A tyrosine on a loop of the bacterial small ribosomal subunit protein bS6 marks the edge of the target site, beside strands that mix hydrophobic and charged side chains. A 63-residue minibinder meets this surface mainly through its second and third helices. All structures and binding effects described here are computed predictions; none is measured.

Target sequence: MRRYETILIAHVDLPEDELTTLIDRYSAVVTGQKGILVKVERWGKRRLAYLINKQARGFYILIDYAGESAVVNELERNFKIDDKILKFMTVLQDNAVDAGALQKEIEEAAKKTEKKEDIKVTASTPPPPAAPDKSPEPMAAEIQQPVPEETETDVKGGN

Starting binder: PSLEDVAYRMARELKRARSPDEIFRLARKYSNMGYKNAARLSMIMLSEPGPPEEEFVRYFMQQ

Predicted complex (target, then binder):
Amino acid sequence: MRRYETILIAHVDLPEDELTTLIDRYSAVVTGQKGILVKVERWGKRRLAYLINKQARGFYILIDYAGESAVVNELERNFKIDDKILKFMTVLQDNAVDAGALQKEIEEAAKKTEKKEDIKVTASTPPPPAAPDKSPEPMAAEIQQPVPEETETDVKGGN
Amino acid sequence: PSLEDVAYRMARELKRARSPDEIFRLARKYSNMGYKNAARLSMIMLSEPGPPEEEFVRYFMQQ
């Protein structure tokens, strides 16, 4: 089977429950096509350098999965008809992966998450997005600057 | 060409892009050449502000 990575840009104004429903639906498409869902990363809301469907912001989601080409075809068919999806791109990451090795990778990731969930932390703090490796996305609660975007080289967010 | 030369070339092509469609075309181009993190980097370049060139190159080099 092959490993793929799909990057989605969705509308920023989706309520959290609608976003969760959308992610669950596409996760079910992967497994329904006998694929293996490796992970879903929410990169969060980002300002776009270009308008996409008249939107200046988008919500980035990364889906890491494996399967046959039918998984990709069905996922992308669903994205094309979903008006909540602004843009998407799928790339092949590995042309031959072992299902057992992927399952071990998923289980190891679950151990890390399980450790974190056993500790009662504040539920009001969203997890940091799986941002580009270079800078984390600023949270919506950051002080909003009315100044032009060129005020700082933004190493902390806006990517 | 070295991996570093490719990284700088890609960063500069992405900086010159004028539309999301150009960014997507560049992402596909470099992904098809075998650069596994090219799509992530290209999608990050759709965001404002984009990473500095040196940070782009460092991430690209982590194939």
């Amino acid at each position: 089977m092959r490993r793929y990575e799909t990057i989605l840009i969705a509308h920023v104004d989706l309520p959290e429950d609608e976003l969760t429903t959308l992610i669950d639906r596409y996760s079910a498409v992967v497994t329904g096509q006998k694929g293996i869902l490796v992970k879903v990363e929410r990169w969060g809301k980002r300002r776009l350098a270009y308008l996409i469907n008249k939107q200046a912001r988008g919500f980035y989601i990364l889906i890491d999965y494996a399967g046959e080409s039918a998984v990709v075809n069905e996922l992308e068919r669903n994205f094309k008809i979903d008006d909540k999806i602004l843009k998407f791109m799928t790339v092949l990451q590995d042309n031959a992966v072992d299902a057992g090795a992927l399952q071990k990778e998923i289980e190891e990731a679950a151990k890390k998450t399980e450790k974190k969930e056993d500790i009662k932390v504040t539920a009001s703090t969203p997890p940091p997005p799986a941002a580009p490796d270079k800078s984390p996305e600023p949270m919506a609660a950051e002080i909003q600057q009315p100044v032009p975007e060129e005020t700082e080289t933004d190493v902390k967010g806006g990517n | 060409p070295s991996l570093e030369d490719v990284a700088y070339r890609m960063a500069r092509e992405l900086k010159r892009a004028r539309s999301p469609d150009e960014i997507f075309r560049l992402a596909r181009k470099y992904s098809n050449m075998g650069y596994k993190n090219a799509a992530r980097l290209s999608m990050i370049m759709l965001s404002e502000p984009g990473p500095p060139e040196e940070e782009f190159v460092r991430y690209f080099m982590q194939q």

Each mutant is made from the working design, the best so far, and compared with it.

## Mutant 1

Q: Binder P51 lies in a loop and has no lasting contact with the target. How does P51Y change binding?

A: It greatly boosts predicted binding and enters the working design. The tyrosine finds no lasting partner either, but the binder shifts: its R40 gains a salt bridge to target E41 and its L46 meets target L48, while some other contacts lapse. The benefit may be indirect.

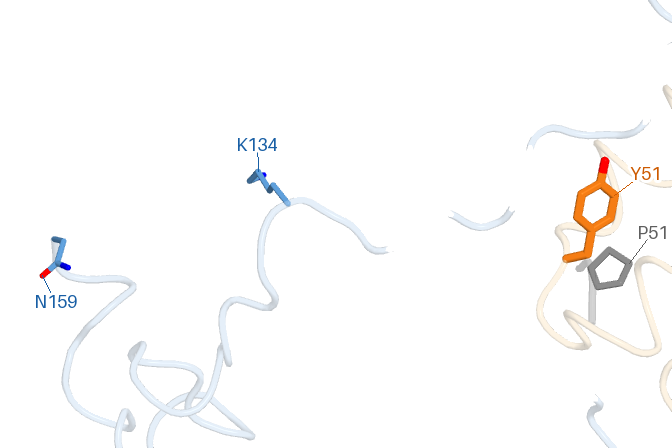
P51Y near target K134 and N159, with the old side chain gray, the new one orange and target residues blue. Throughout, dashed lines are the polar contacts of just the one model drawn; a bond that most other predictions lack is treated as absent in the text.

## Mutant 2

Q: Binder A39, in helix 3, rests against target V91. Would A39L hurt how this binder sticks?

A: No, it should help, and it is carried forward. Leucine reaches target E5, I7 and M89 as well as V91, probably filling space over the strands that alanine leaves empty.

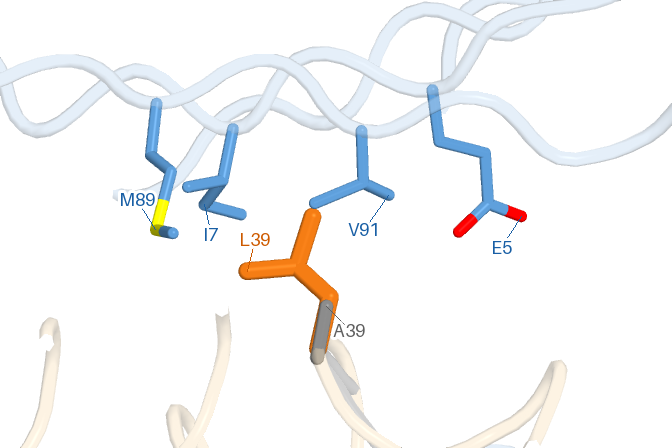
A39L with target E5, I7, M89 and V91, the old binder overlaid on the new pose.

## Mutant 3

Q: Binder S19, in the loop before helix 2, grazes target Y50. Does S19I favour binding or disfavour it?

A: The prediction strongly disfavours it. No reliable pose emerges, so contacts cannot explain why. Serine often caps the start of a helix, a role isoleucine could not fill.

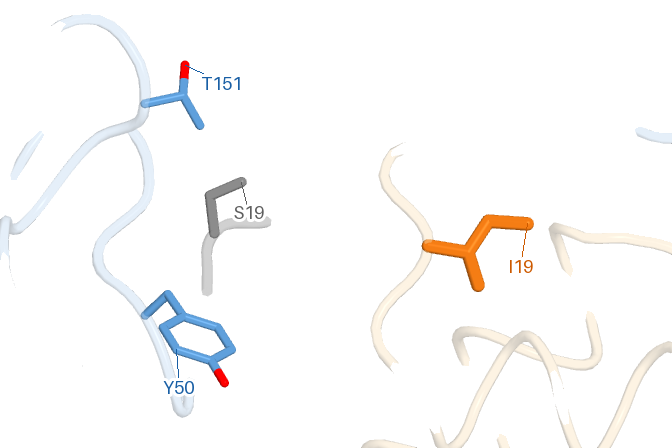
S19I overlaid on the earlier pose, with target Y50 and T151.

## Mutant 4

Q: Binder loop residue R18 brushes target Y50 and K156. What does R18A do to binding?

A: It leaves predicted binding about as is, and R18 stays. Alanine still brushes Y50, suggesting that the long side chain adds little.

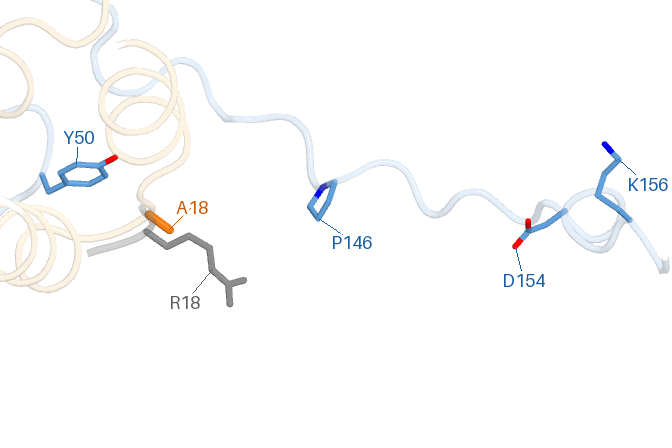
R18A with target Y50, P146, D154 and K156.

## Mutant 5

Q: Y51, in the binder's loop, has no steady partner on the target. Would Y51E hurt binding?

A: Yes, it's predicted to hurt. The glutamate lies near target D133, and repulsion between their negative charges may contribute.

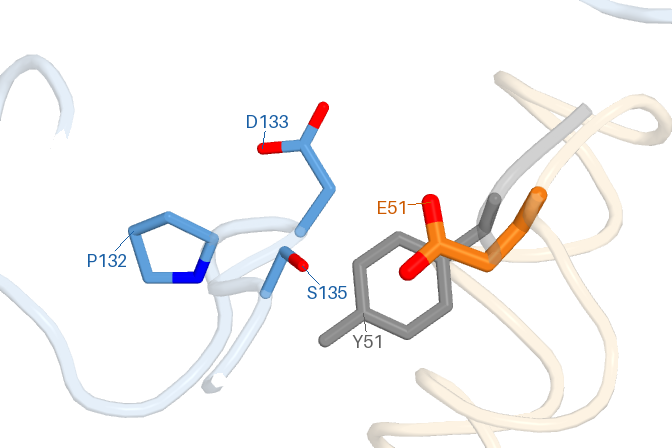
Y51E with target P132, D133 and S135.

## Mutant 6

Q: Binder R18 makes only glancing contact with target Y50 and K156. Does R18K favour binding or disfavour it?

A: Neither, the prediction suggests, so the working design is unchanged. Lysine just skims Y50. Since alanine fares similarly, charge seems unimportant at this loop position.

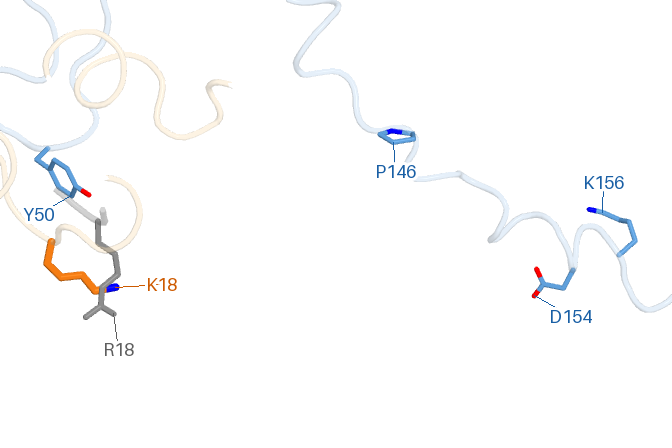
R18K with target Y50, P146, D154 and K156.

## Mutant 7

Q: Binder F24, in helix 2, lies against target K87 and M89. How does F24T change binding?

A: It sharply erodes predicted binding. Threonine keeps M89 but loses K87, and binder L46 leaves target L48. A small polar side chain probably cannot replace the ring's broad hydrophobic surface.

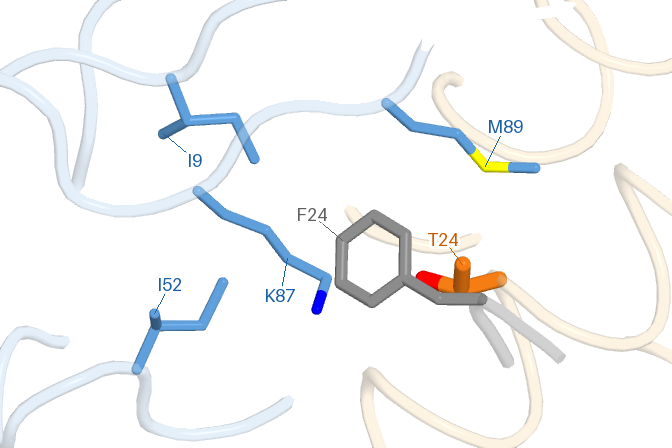
F24T with target I9, I52, K87 and M89.

## Mutant 8

Q: Binder E54, in helix 4, makes no persistent contact with the target. Would E54D weaken the binder's hold?

A: No, likely no real effect is to be expected, and E54 stays. Aspartate keeps the charge and likewise has no steady partner, which may explain the indifference.

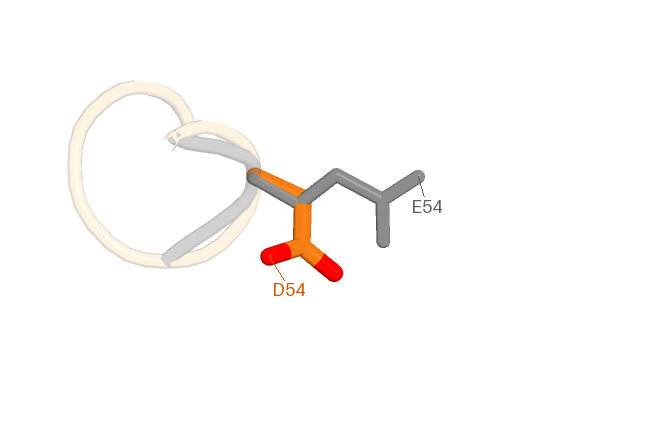
E54D, the old binder overlaid on the new pose, with no target residue close enough to draw.

## Mutant 9

Q: Binder loop residue Y51 holds no target residue steadily. Does Y51R favour binding or disfavour it?

A: It strongly disfavours modelled binding. Arginine only grazes target P129 and A130, and binder K36 loses its hydrogen bond to the backbone of target Q93. R18A and E54D lose that bond without penalty, so the contacts leave this drop unexplained. With both charges faring poorly, the loop may prefer an uncharged aromatic residue.

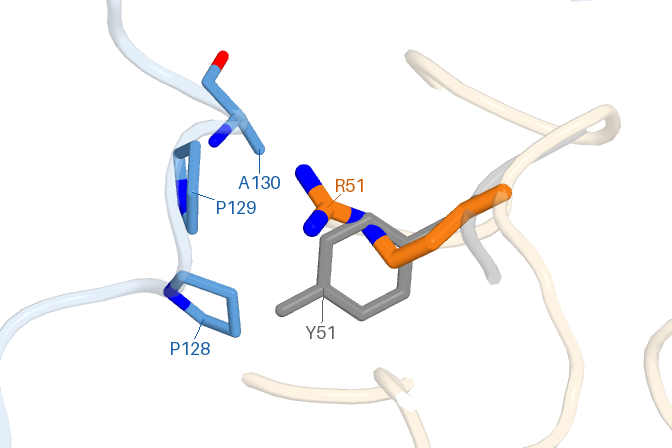
Y51R with target P128, P129 and A130, the old binder overlaid on the new pose.

## Mutant 10

Q: The ring of binder F24 extends from helix 2 onto target K87 and M89. Briefly, how does F24Y change binding?

A: It erodes computed binding severely. Tyrosine keeps both contacts, but the binder shifts, parting its L46 from target L48 and bringing its R40 near the like-charged target K39. The added hydroxyl may be hard to accommodate in this largely nonpolar spot.

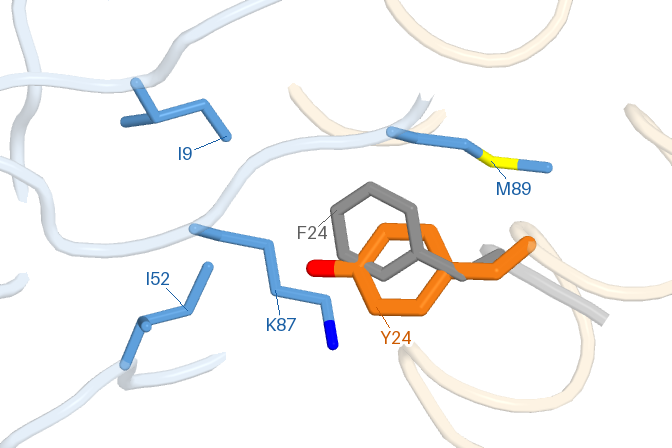
F24Y with target I9, I52, K87 and M89.

## Mutant 11

Q: Would F24V, at the same binder position against target K87 and M89, hurt binding?

A: Yes, it's predicted to hurt badly. Valine touches both residues, yet binder L46 again loses target L48, as with threonine and tyrosine. Hydrophobicity alone seems insufficient; phenylalanine's size and shape may set how the binder sits.

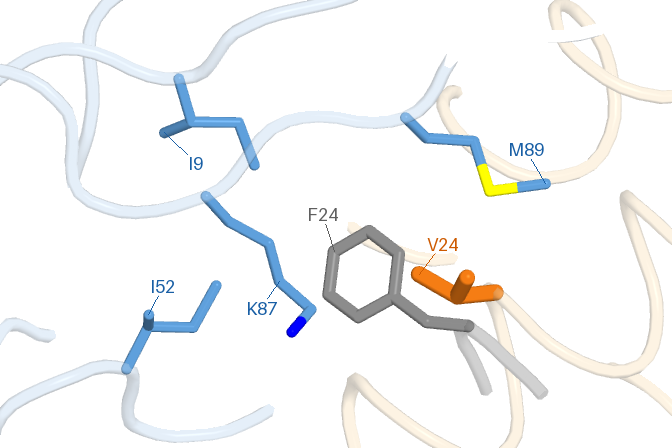
F24V with target I9, I52, K87 and M89.

## Mutant 12

Q: Binder M43, in helix 3, nestles among target I7, W43 and Y60. Does M43V favour binding or disfavour it?

A: Disfavours it, by prediction. Valine retains these neighbours, while binder R28 loses its hydrogen bond to the backbone of target T90. A short, branched side chain probably fits less snugly than flexible methionine, and suits a helix less well.

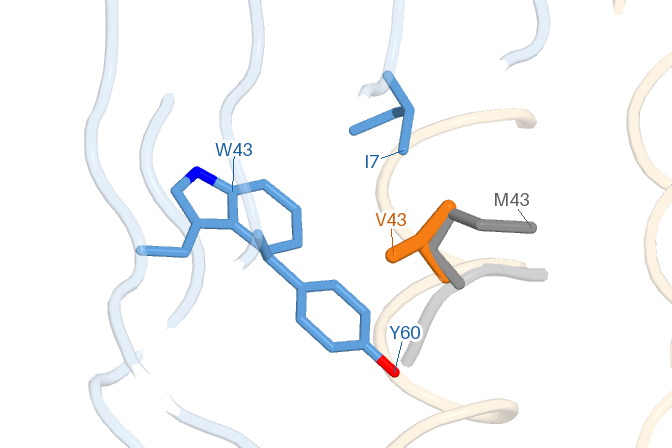
M43V with target I7, W43 and Y60.

## Mutant 13

Q: Binder P20, at the start of helix 2, sits against target Y50 and I52. What effect does P20A have on binding?

A: It boosts predicted binding and joins the working design. Alanine keeps only I52, and binder A27 loses target M89, so the contacts do not explain the gain. Removing the rigid ring may let the helix settle more comfortably.

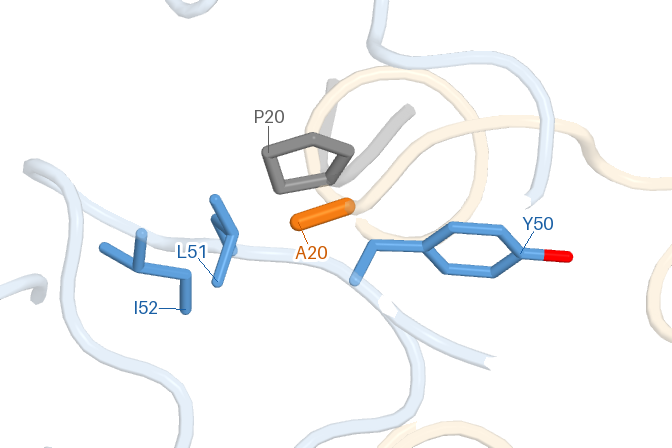
P20A with target Y50, L51 and I52.

## Mutant 14

Q: Binder S31, in helix 2, touches target V91. Would S31W hurt how the binder sticks?

A: Yes, it is expected to. Yet tryptophan keeps V91, reaches target L92 and hydrogen-bonds to its backbone, and binder D21 gains a salt bridge to target K87. These additions do not account for the decline; perhaps the bulky ring forces a poorer overall fit.

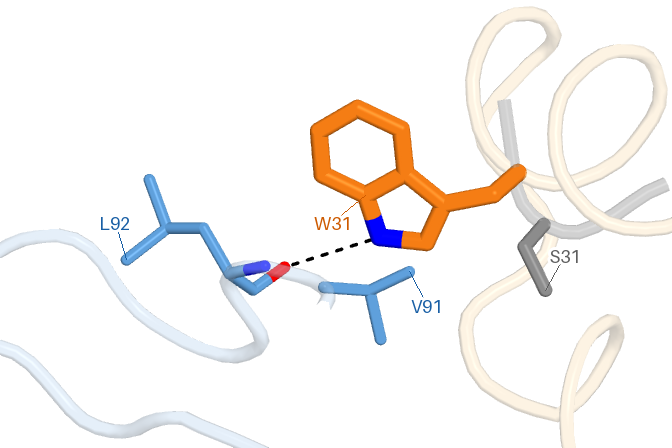
S31W with target V91 and L92.

## Mutant 15

Q: Binder loop residue A17 hydrogen-bonds through its backbone to target Y50. Does A17T favour binding or disfavour it?

A: Neither, it seems from the prediction, and A17 stays. Threonine keeps that bond, adds another and leans on Y50, while binder Y51 meets target P132. The new bond may merely replace one with water.

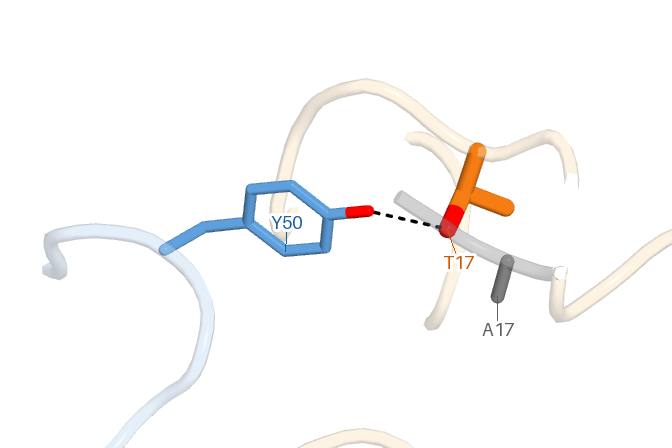
A17T with target Y50.

## Mutant 16

Q: Binder R40, in helix 3, lies along target E5, W43 and L62 and forms salt bridges with target E5 and E41. How does R40N change binding?

A: It erodes predicted binding. Asparagine retains only W43, probably because it lacks both the reach and the positive charge to engage the glutamates.

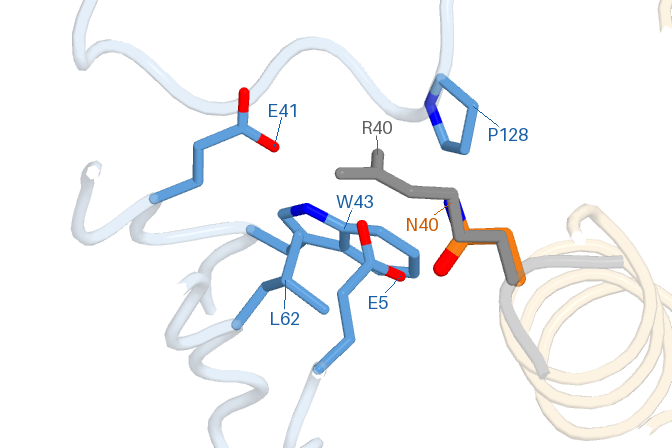
R40N with target E5, E41, W43 and L62.

## What the target wants

The best design carries P20A/A39L/P51Y and is predicted to bind far better than the start, with a confidently modelled interface.

Final binder: PSLEDVAYRMARELKRARSADEIFRLARKYSNMGYKNALRLSMIMLSEPGYPEEEFVRYFMQQ

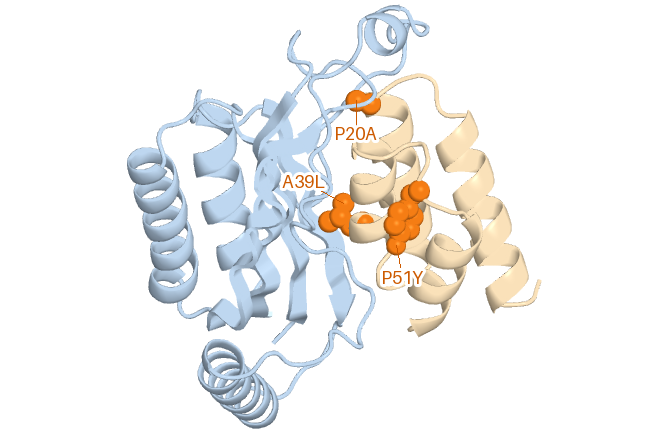
The final complex, with the target pale blue, the binder pale orange and side chains that differ from the start as orange spheres.

The predictions favour well-fitted hydrophobic side chains over the target's strands: phenylalanine at binder position 24 against target K87 and M89, leucine at 39 against target I7, M89 and V91, and methionine at 43 against target I7, W43 and Y60. Beside them, a long, positive arginine at 40 pairs with target E5 and E41. Along the target's loop, binder A17 and L46 supply backbone hydrogen bonds to target Y50 and A49, respectively.

The predictions also favour alanine over proline at binder position 20 and tyrosine at 51, although direct contacts explain neither. Positions 17, 18 and 54 tolerate the mutations tried. The changes to avoid are isoleucine at 19, a smaller or hydroxyl-bearing side chain at 24, tryptophan at 31, a short neutral residue at 40, valine at 43 and either charge at 51.